# A minibinder against a Paracoccaceae anti-sigma factor antagonist

The binder covered a largely helical surface of an anti-sigma factor antagonist from Paracoccaceae, where nonpolar side chains lay among charged ones and adjoining loops. All structures and binding changes here were computed, and none was measured at the bench.

Target sequence: MNVREQERGNVLVLSIDEKRLDAHKAPRLREEIISRIDQGRHLIVIDLAATEFMDSSGLGALVSCLKRLGPQGGIAVASIGSSVSRLFSLTRMNRVFSLHDSVDEAVAQLES

Starting binder, 93 residues: SIAELARALLSLANVAIDFRAEVERRYPNRARFSDSIEDSKKEVKSIARRLEAALAGKGGRPDEFSPEDEELFEELADFVAEQFRYLFRFLRQ

A model of the two together, with the target as the first chain:
């Protein structure tokens, strides 16, 4: 799994270079994010601009990351396509995750 | 498919219940919930049984949920989201 990192102040932006985040990729997605959390990164933007599809396994990976993060941080999700947005809406997880049209908006939200 | 989404949402519901239990154990004086953990587990199990029965009755065809089955799916989705929303809001304070 190719993951690009970008530092934006105290926010770590992780750009996920995967077209599909399904049961095959979900364990690796979780591992990539959790490793940064364990290294002390508490403000994380997950950039899904390259992702065209995500199923409940990918969503479960993101939920596991929130659980690991704990009380002092935040995860925002940016640049989601229509298919991924529909998954969040159908599962009501748009009420749980901070979803943004762009990385810039997500970074601004986490720094506020 | 809707059937796969329902099964995954049931899995997420169990994660939410386990997470809630951990929060209550770790922060007993700060955590307040509208329902007990045992009531939440019973509710999830009841919805799960009804969804599984509906799926079995339809021969495992995911796109033939009845309006009643869709209502159960929506109820579970709302429950799961509320549990996570409360827990993450609580932890961010």
């Amino acid at each position: 799994m190719n993951v690009r990192e970008q530092e934006r102040g105290n926010v770590l932006v992780l750009s996920i270079d995967e077209k599909r985040l399904d049961a095959h990729k979900a364990p690796r997605l979780r591992e990539e994010i959790i490793s940064r959390i364990d290294q002390g990164r508490h403000l994380i933007v997950i950039d899904l601009a390259a992702t065209e599809f995500m199923d409940s396994s990918g969503l479960g990976a993101l939920v596991s990351c929130l659980k690991r993060l704990g009380p002092q941080g935040g995860i925002a999700v940016a640049s989601i396509g229509s298919s991924v947005s529909r998954l969040f809406s159908l599962t009501r997880m748009n009420r749980v995750f901070s979803l943004h049209d762009s990385v810039d908006e997500a970074v601004a939200q986490l720094e506020s | 498919s809707i059937a796969e989404l329902a099964r995954a949402l049931l899995s997420l519901a169990n994660v939410a219940i386990d997470f809630r239990a951990e929060v209550e154990r770790r922060y007993p004086n700060r955590a307040r919930f509208s329902d007990s953990i045992e009531d939440s587990k019973k509710e999830v199990k009841s919805i799960a049984r009804r969804l599984e029965a509906a799926l079995a009755g339809k021969g495992g065809r995911p796109d033939e949920f009845s309006p009643e089955d869709e209502e159960l799916f929506e109820e579970l989705a709302d429950f799961v989201a509320e549990q996570f929303r409360y827990l993450f809001r609580f932890l961010r304070q």

The starting design could not be placed reliably on the target. A script made substitutions in the incumbent, the best binder so far, and kept them only if predicted binding improved. Residues belong to the binder unless labeled as the target's.

## 1. F19W+F73N+R85E

The F19W+F73N+R85E variant was predicted to be a stronger binder than the starting design and became the incumbent. W19 in helix 1 lay against target K67. In helix 3, E85 formed a salt bridge with target R95, which the original arginine might have repelled, while N73 found no lasting partner. The individual contributions could not be separated.

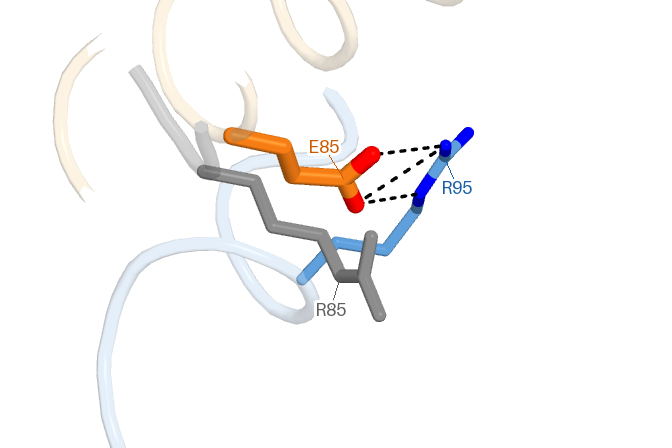
R85E beside target R95, with the old side chain in gray, the new one in orange and the target in blue. Here and below, any dashes link polar atoms that lie close in one sampled model; the text follows the consensus of the predictions, so the two can differ.

## 2. E22Y+E74A+F84L

Compared with the incumbent, the binder carrying E22Y+E74A+F84L showed a loss of predicted affinity, and its placement became uncertain. E22 had paired with target K67, E74 had grazed target R92, and F84 had rested on target V63, M93 and V96. Removing a charge pair and shrinking a hydrophobic anchor were both plausible causes.

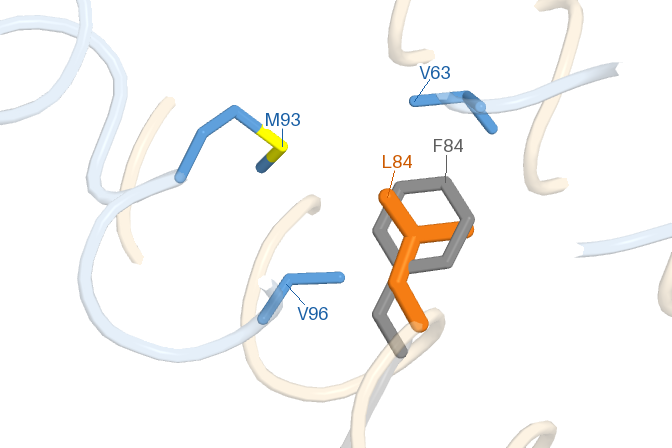
F84L with target V63, M93 and V96.

## 3. W19F+R92P

The model suggested that W19F+R92P left affinity far lower than before. No dependable binding mode remained. Phenylalanine offered target K67 a smaller ring than tryptophan had, and proline could have disturbed the end of helix 3, where binder R92 had brushed target P71.

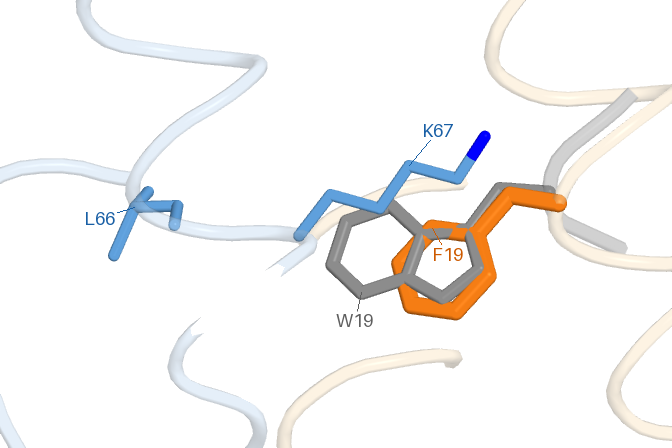
W19F with target L66 and K67.

## 4. L12D

L12D, placed in the incumbent, appeared highly unfavorable to predicted binding. L12 had reached from helix 1 to target V63, T91 and M93, and with aspartate the complex lost its defined arrangement. Burying a carboxylate among these mostly nonpolar residues probably cost too much lost hydration.

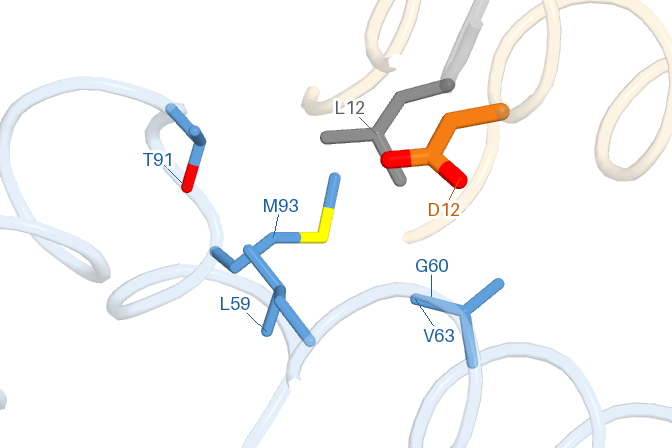
L12D with target L59, G60, V63, T91 and M93.

## 5. F88L

In simulations of the complex, the F88L variant bound much more favorably than the incumbent and replaced it. F88 in helix 3 had leaned on target L66, whereas L88 only skimmed target V96. Reduced contact did not itself explain the gain, though the smaller side chain may have let the helix seat more comfortably.

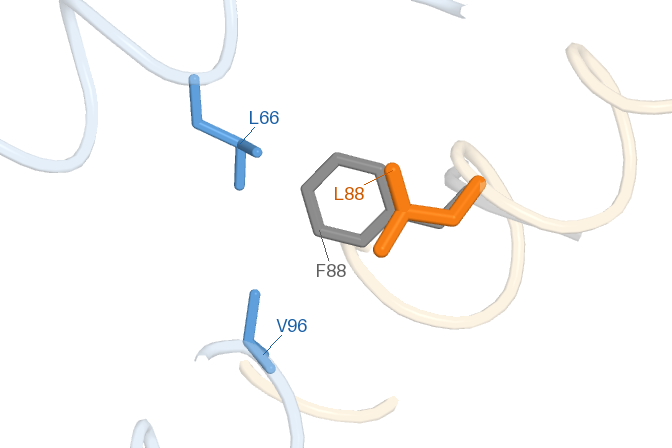
F88L with target L66 and V96.

## 6. W19F+E85Q

The model estimated that W19F+E85Q greatly diminished binding. F19 still met target K67 and Q85 still lay along target R95, but the neutral amide could not maintain the salt bridge. The smaller ring, the missing charge or both may have been responsible.

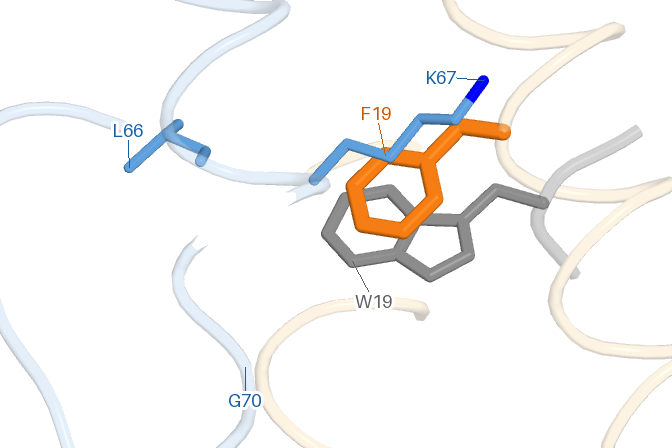
W19F with target L66, K67 and G70.

## 7. D18E

Built from the incumbent, the D18E variant was predicted to be neither appreciably stronger nor weaker, and it was not kept. Neither acid at this helix 1 position engaged the target consistently, so the extra methylene presumably had little to act on.

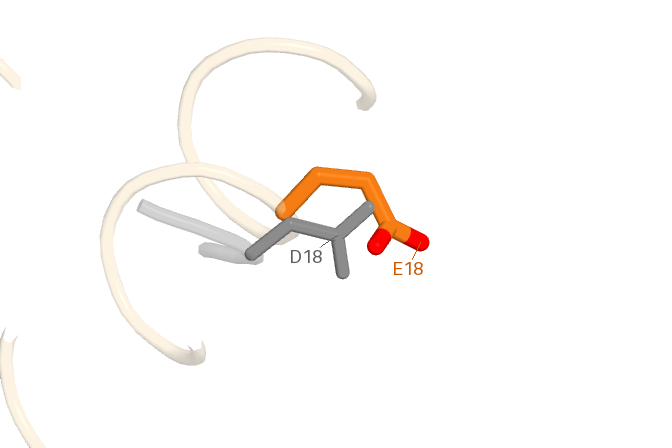
D18E, with no target residue near enough to be drawn.

## 8. L12P+F84E

Relative to the incumbent, the binder carrying L12P+F84E suffered a large loss of computed affinity and could no longer be positioned with confidence. L12 had touched target V63, and F84 had covered target V63, M93 and V96. Proline likely disrupted helix 1, while glutamate brought charge to a hydrophobic patch, and either might have sufficed.

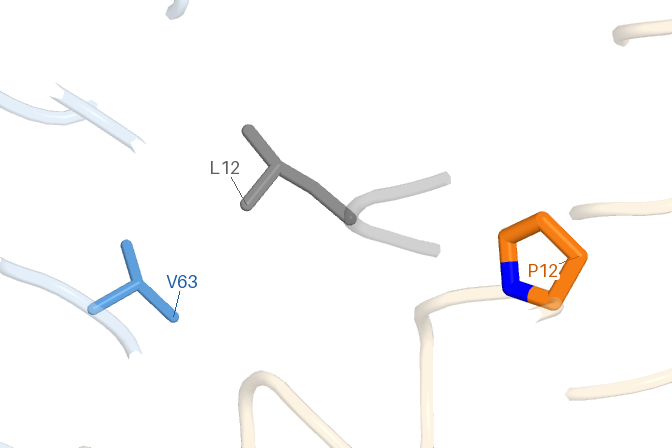
L12P with target V63, the variant being laid onto the earlier design's pose.

## 9. W19Y

According to the model, W19Y left affinity far lower than before. The contact between W19 and target K67 gave way to an unresolved complex. This single substitution suggested that aromatic character alone was insufficient, and that the broad indole suited the lysine's long side chain better. The earlier W19F variants agreed with that reading.

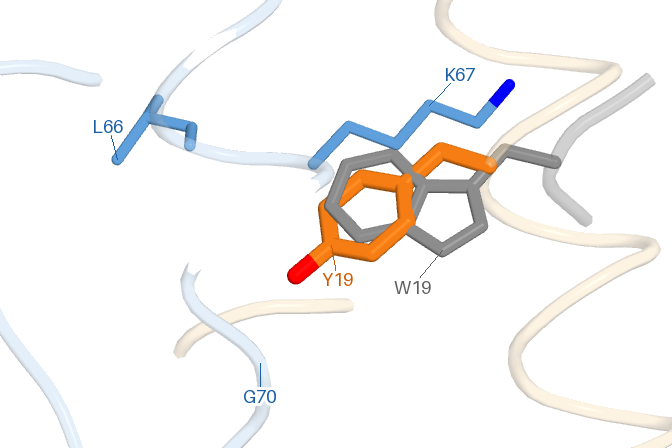
W19Y with target L66, K67 and G70.

## 10. L5I+R89N

In the incumbent, L5I+R89N seemed inconsequential for predicted binding and was set aside. L5, near the start of helix 1, had contacted target L90, and I5 reached target L87 and T91 as well. Position 89 stayed clear of the target with either side chain. The wider contact brought no net benefit in this pairing.

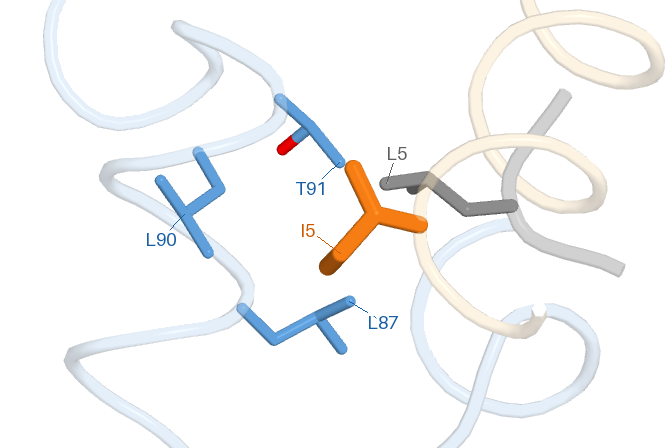
L5I with target L87, L90 and T91.

## 11. A77K+L91F

When simulated with the target, the A77K+L91F variant bound far less favorably than the incumbent. It had no well-defined position. In helix 3, A77 had fitted against target T91 and R92, and L91 against target P71. Both replacements added bulk, and the lysine may also have been repelled by the target's arginine.

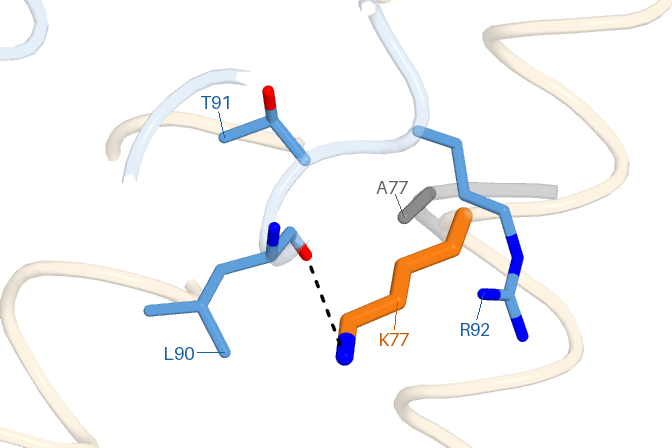
A77K with target L90, T91 and R92.

## 12. E22R+L91V

By the model's estimate, E22R+L91V sharply weakened binding. The salt bridge from E22 to target K67 became a close approach of like charges, a plausible penalty. V91 stayed against target P71, although its shorter side chain may have contributed. A new hydrogen bond from binder R92 to the backbone of target G73 did not compensate.

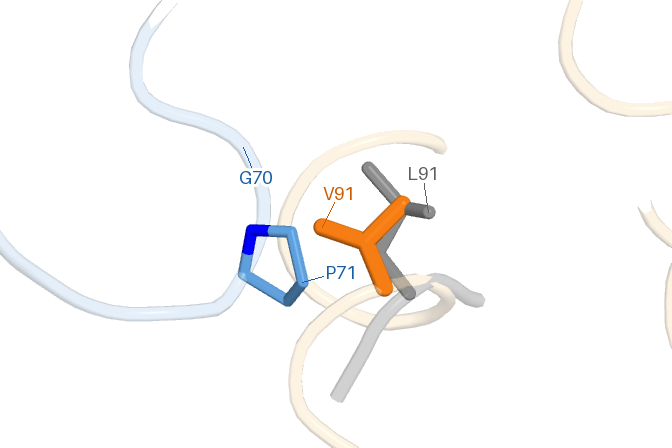
L91V with target G70 and P71.

## 13. L5I+F33L

The L5I+F33L variant was the stronger binder in prediction and became the incumbent. I5 kept the leucine's contact with target L90 and added target T91. Loop position 33 had no persistent target contact before or after. Since L5I had brought no gain alongside R89N, the second substitution probably mattered in one pairing or the other, for reasons the contacts did not reveal.

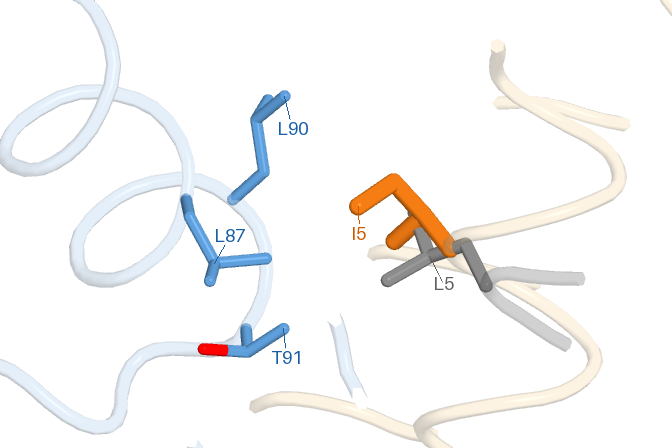
L5I with target L87, L90 and T91.

## 14. I5F+D78W+E85Q

Against the incumbent, the binder carrying I5F+D78W+E85Q showed a steep fall in predicted affinity. F5 still touched target L90 and T91. W78 lay against target R92 and R95 but lacked the aspartate's salt bridges to them, and Q85 traded its salt bridge with target R95 for a hydrogen bond to that residue's backbone.

E74 gained a salt bridge to target R92, while L12, A77 and A81 lost contact with target M93, R92 and R95, respectively. Stripping acids from opposite the arginines was a likely, though unisolated, cause.

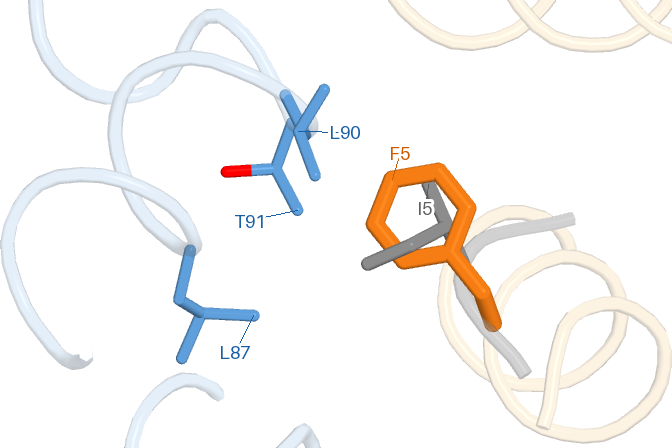
I5F with target L87, L90 and T91.

## 15. R92W

The model indicated that R92W left affinity far below its previous level. Binder W92 rested on target P71, as the arginine had. Elsewhere, E74 formed a salt bridge with target R92, and A77 parted from target T91. The rigid ring may have shifted helix 3, but the contacts did not fully account for so large a drop.

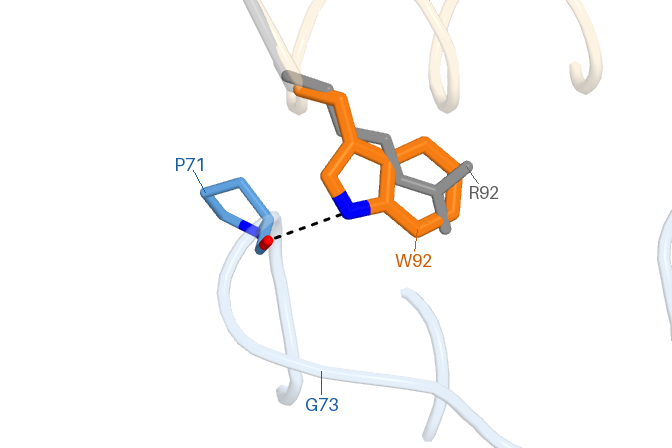
Binder R92W with target P71 and G73.

## 16. V15A+E74R+A81W

V15A+E74R+A81W appeared to matter little for predicted binding, and the incumbent stayed. A15 gave up a faint contact with target V63, and R74 grazed target R92 as the glutamate had. W81 retained the alanine's contacts with target R92 and R95 and extended to target V96.

L12 moved from target V63 toward target T91, which I5 and A77 left, and W19 gained target V63 and L66. These gains and losses may have canceled.

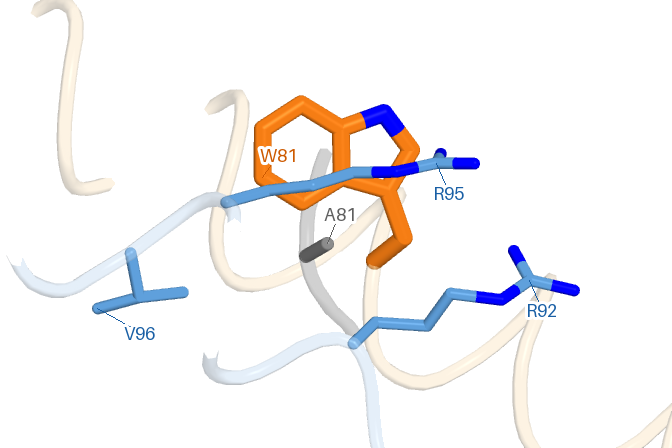
A81W with target R92, R95 and V96.

## 17. L9W+E74Q

In simulations, the L9W+E74Q variant bound much less favorably than the incumbent. No reliable docking emerged. L9 in helix 1 had sat against target T91, and E74 had only brushed target R92. Because position 74 had just tolerated a charge reversal, crowding by tryptophan was the likelier explanation.

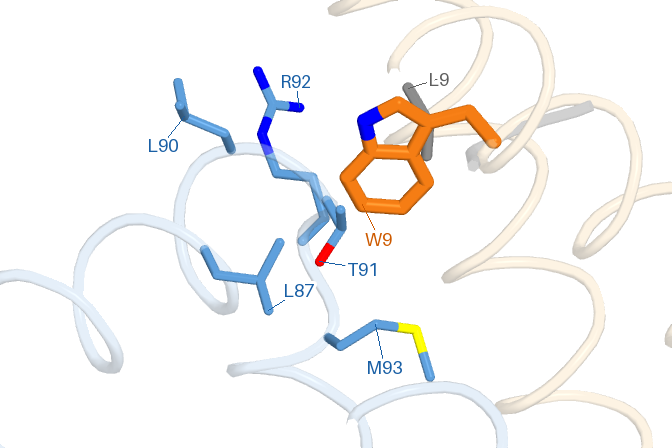
L9W with target L87, L90, T91, R92 and M93, the variant being laid onto the earlier design's pose.

## 18. L9T+D69A

The model estimated that L9T+D69A boosted binding, and this variant became the incumbent. T9 only skimmed target L90 and T91, while position 69 in helix 3 remained away from the target. I5 exchanged target T91 for target R86, L12 gained target L59 and T91, and E22 lost its salt bridge with target K67. A smaller residue 9 may have allowed helix 1 to resettle, although a contribution from D69A could not be excluded.

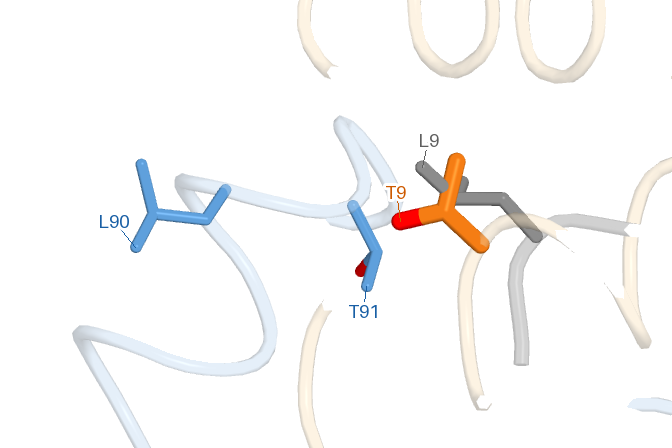
L9T with target L90 and T91.

## 19. A77S+F84A

Built from the incumbent, the A77S+F84A variant was computed to be the far weaker binder. S77 preserved the contacts with target T91 and R92 and added a hydrogen bond to the backbone of target L90. A84 kept target V96 but no longer reached target V63 or M93. V80 now touched target M93 and E22 regained its salt bridge with target K67, yet neither apparently made up for the missing ring.

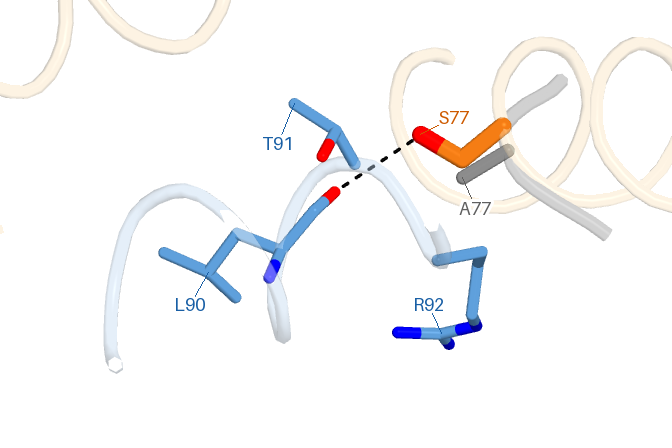
A77S with target L90, T91 and R92.

## The final design and the target's preferences

The best design was variant 18, which carried L5I, L9T, F19W, F33L, D69A, F73N, R85E and F88L. It was predicted to bind far better than the start, with a confidently modeled interface.

Final sequence: SIAEIARATLSLANVAIDWRAEVERRYPNRARLSDSIEDSKKEVKSIARRLEAALAGKGGRPDEFSPEAEELNEELADFVAEQFEYLLRFLRQ

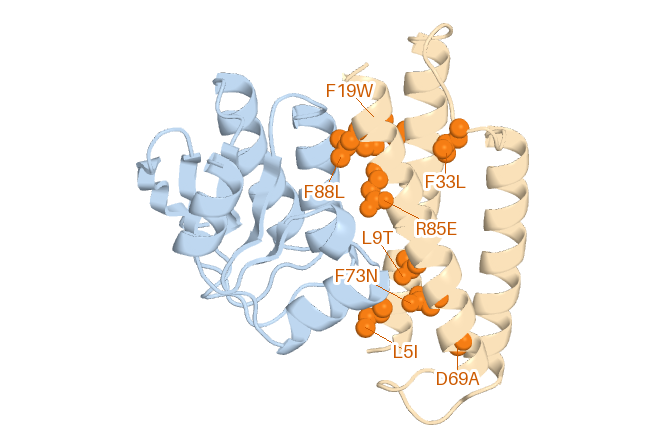
The final complex, with the target in pale blue, the binder in pale orange and side chains that differ from the start as orange spheres.

The predictions favored a hydrophobic center, with L12 on target L59, V63, T91 and M93, and F84 on target V63, M93 and V96. Every variant that altered either residue lost predicted affinity, though only L12D was tested alone. Position 19 favored tryptophan against target K67, and position 88 favored leucine over phenylalanine.

Around this center, the preferred designs placed acids opposite the target's arginines: D78 paired with target R92 and R95, and E85 with target R95. E74 also paired with target R92 but seemed replaceable. I5 lay against target R86 and L90, N73 hydrogen-bonded to the backbone of target L90, and binder L91 and R92 met target P71.

The predictions favored compact residues at positions 9 and 77, near target T91, although that evidence came from combined substitutions. They argued against charge or proline in the hydrophobic center, smaller rings at position 19, tryptophan at binder position 92 and, less certainly, positive charge facing target K67 or the loss of the acids facing target R95.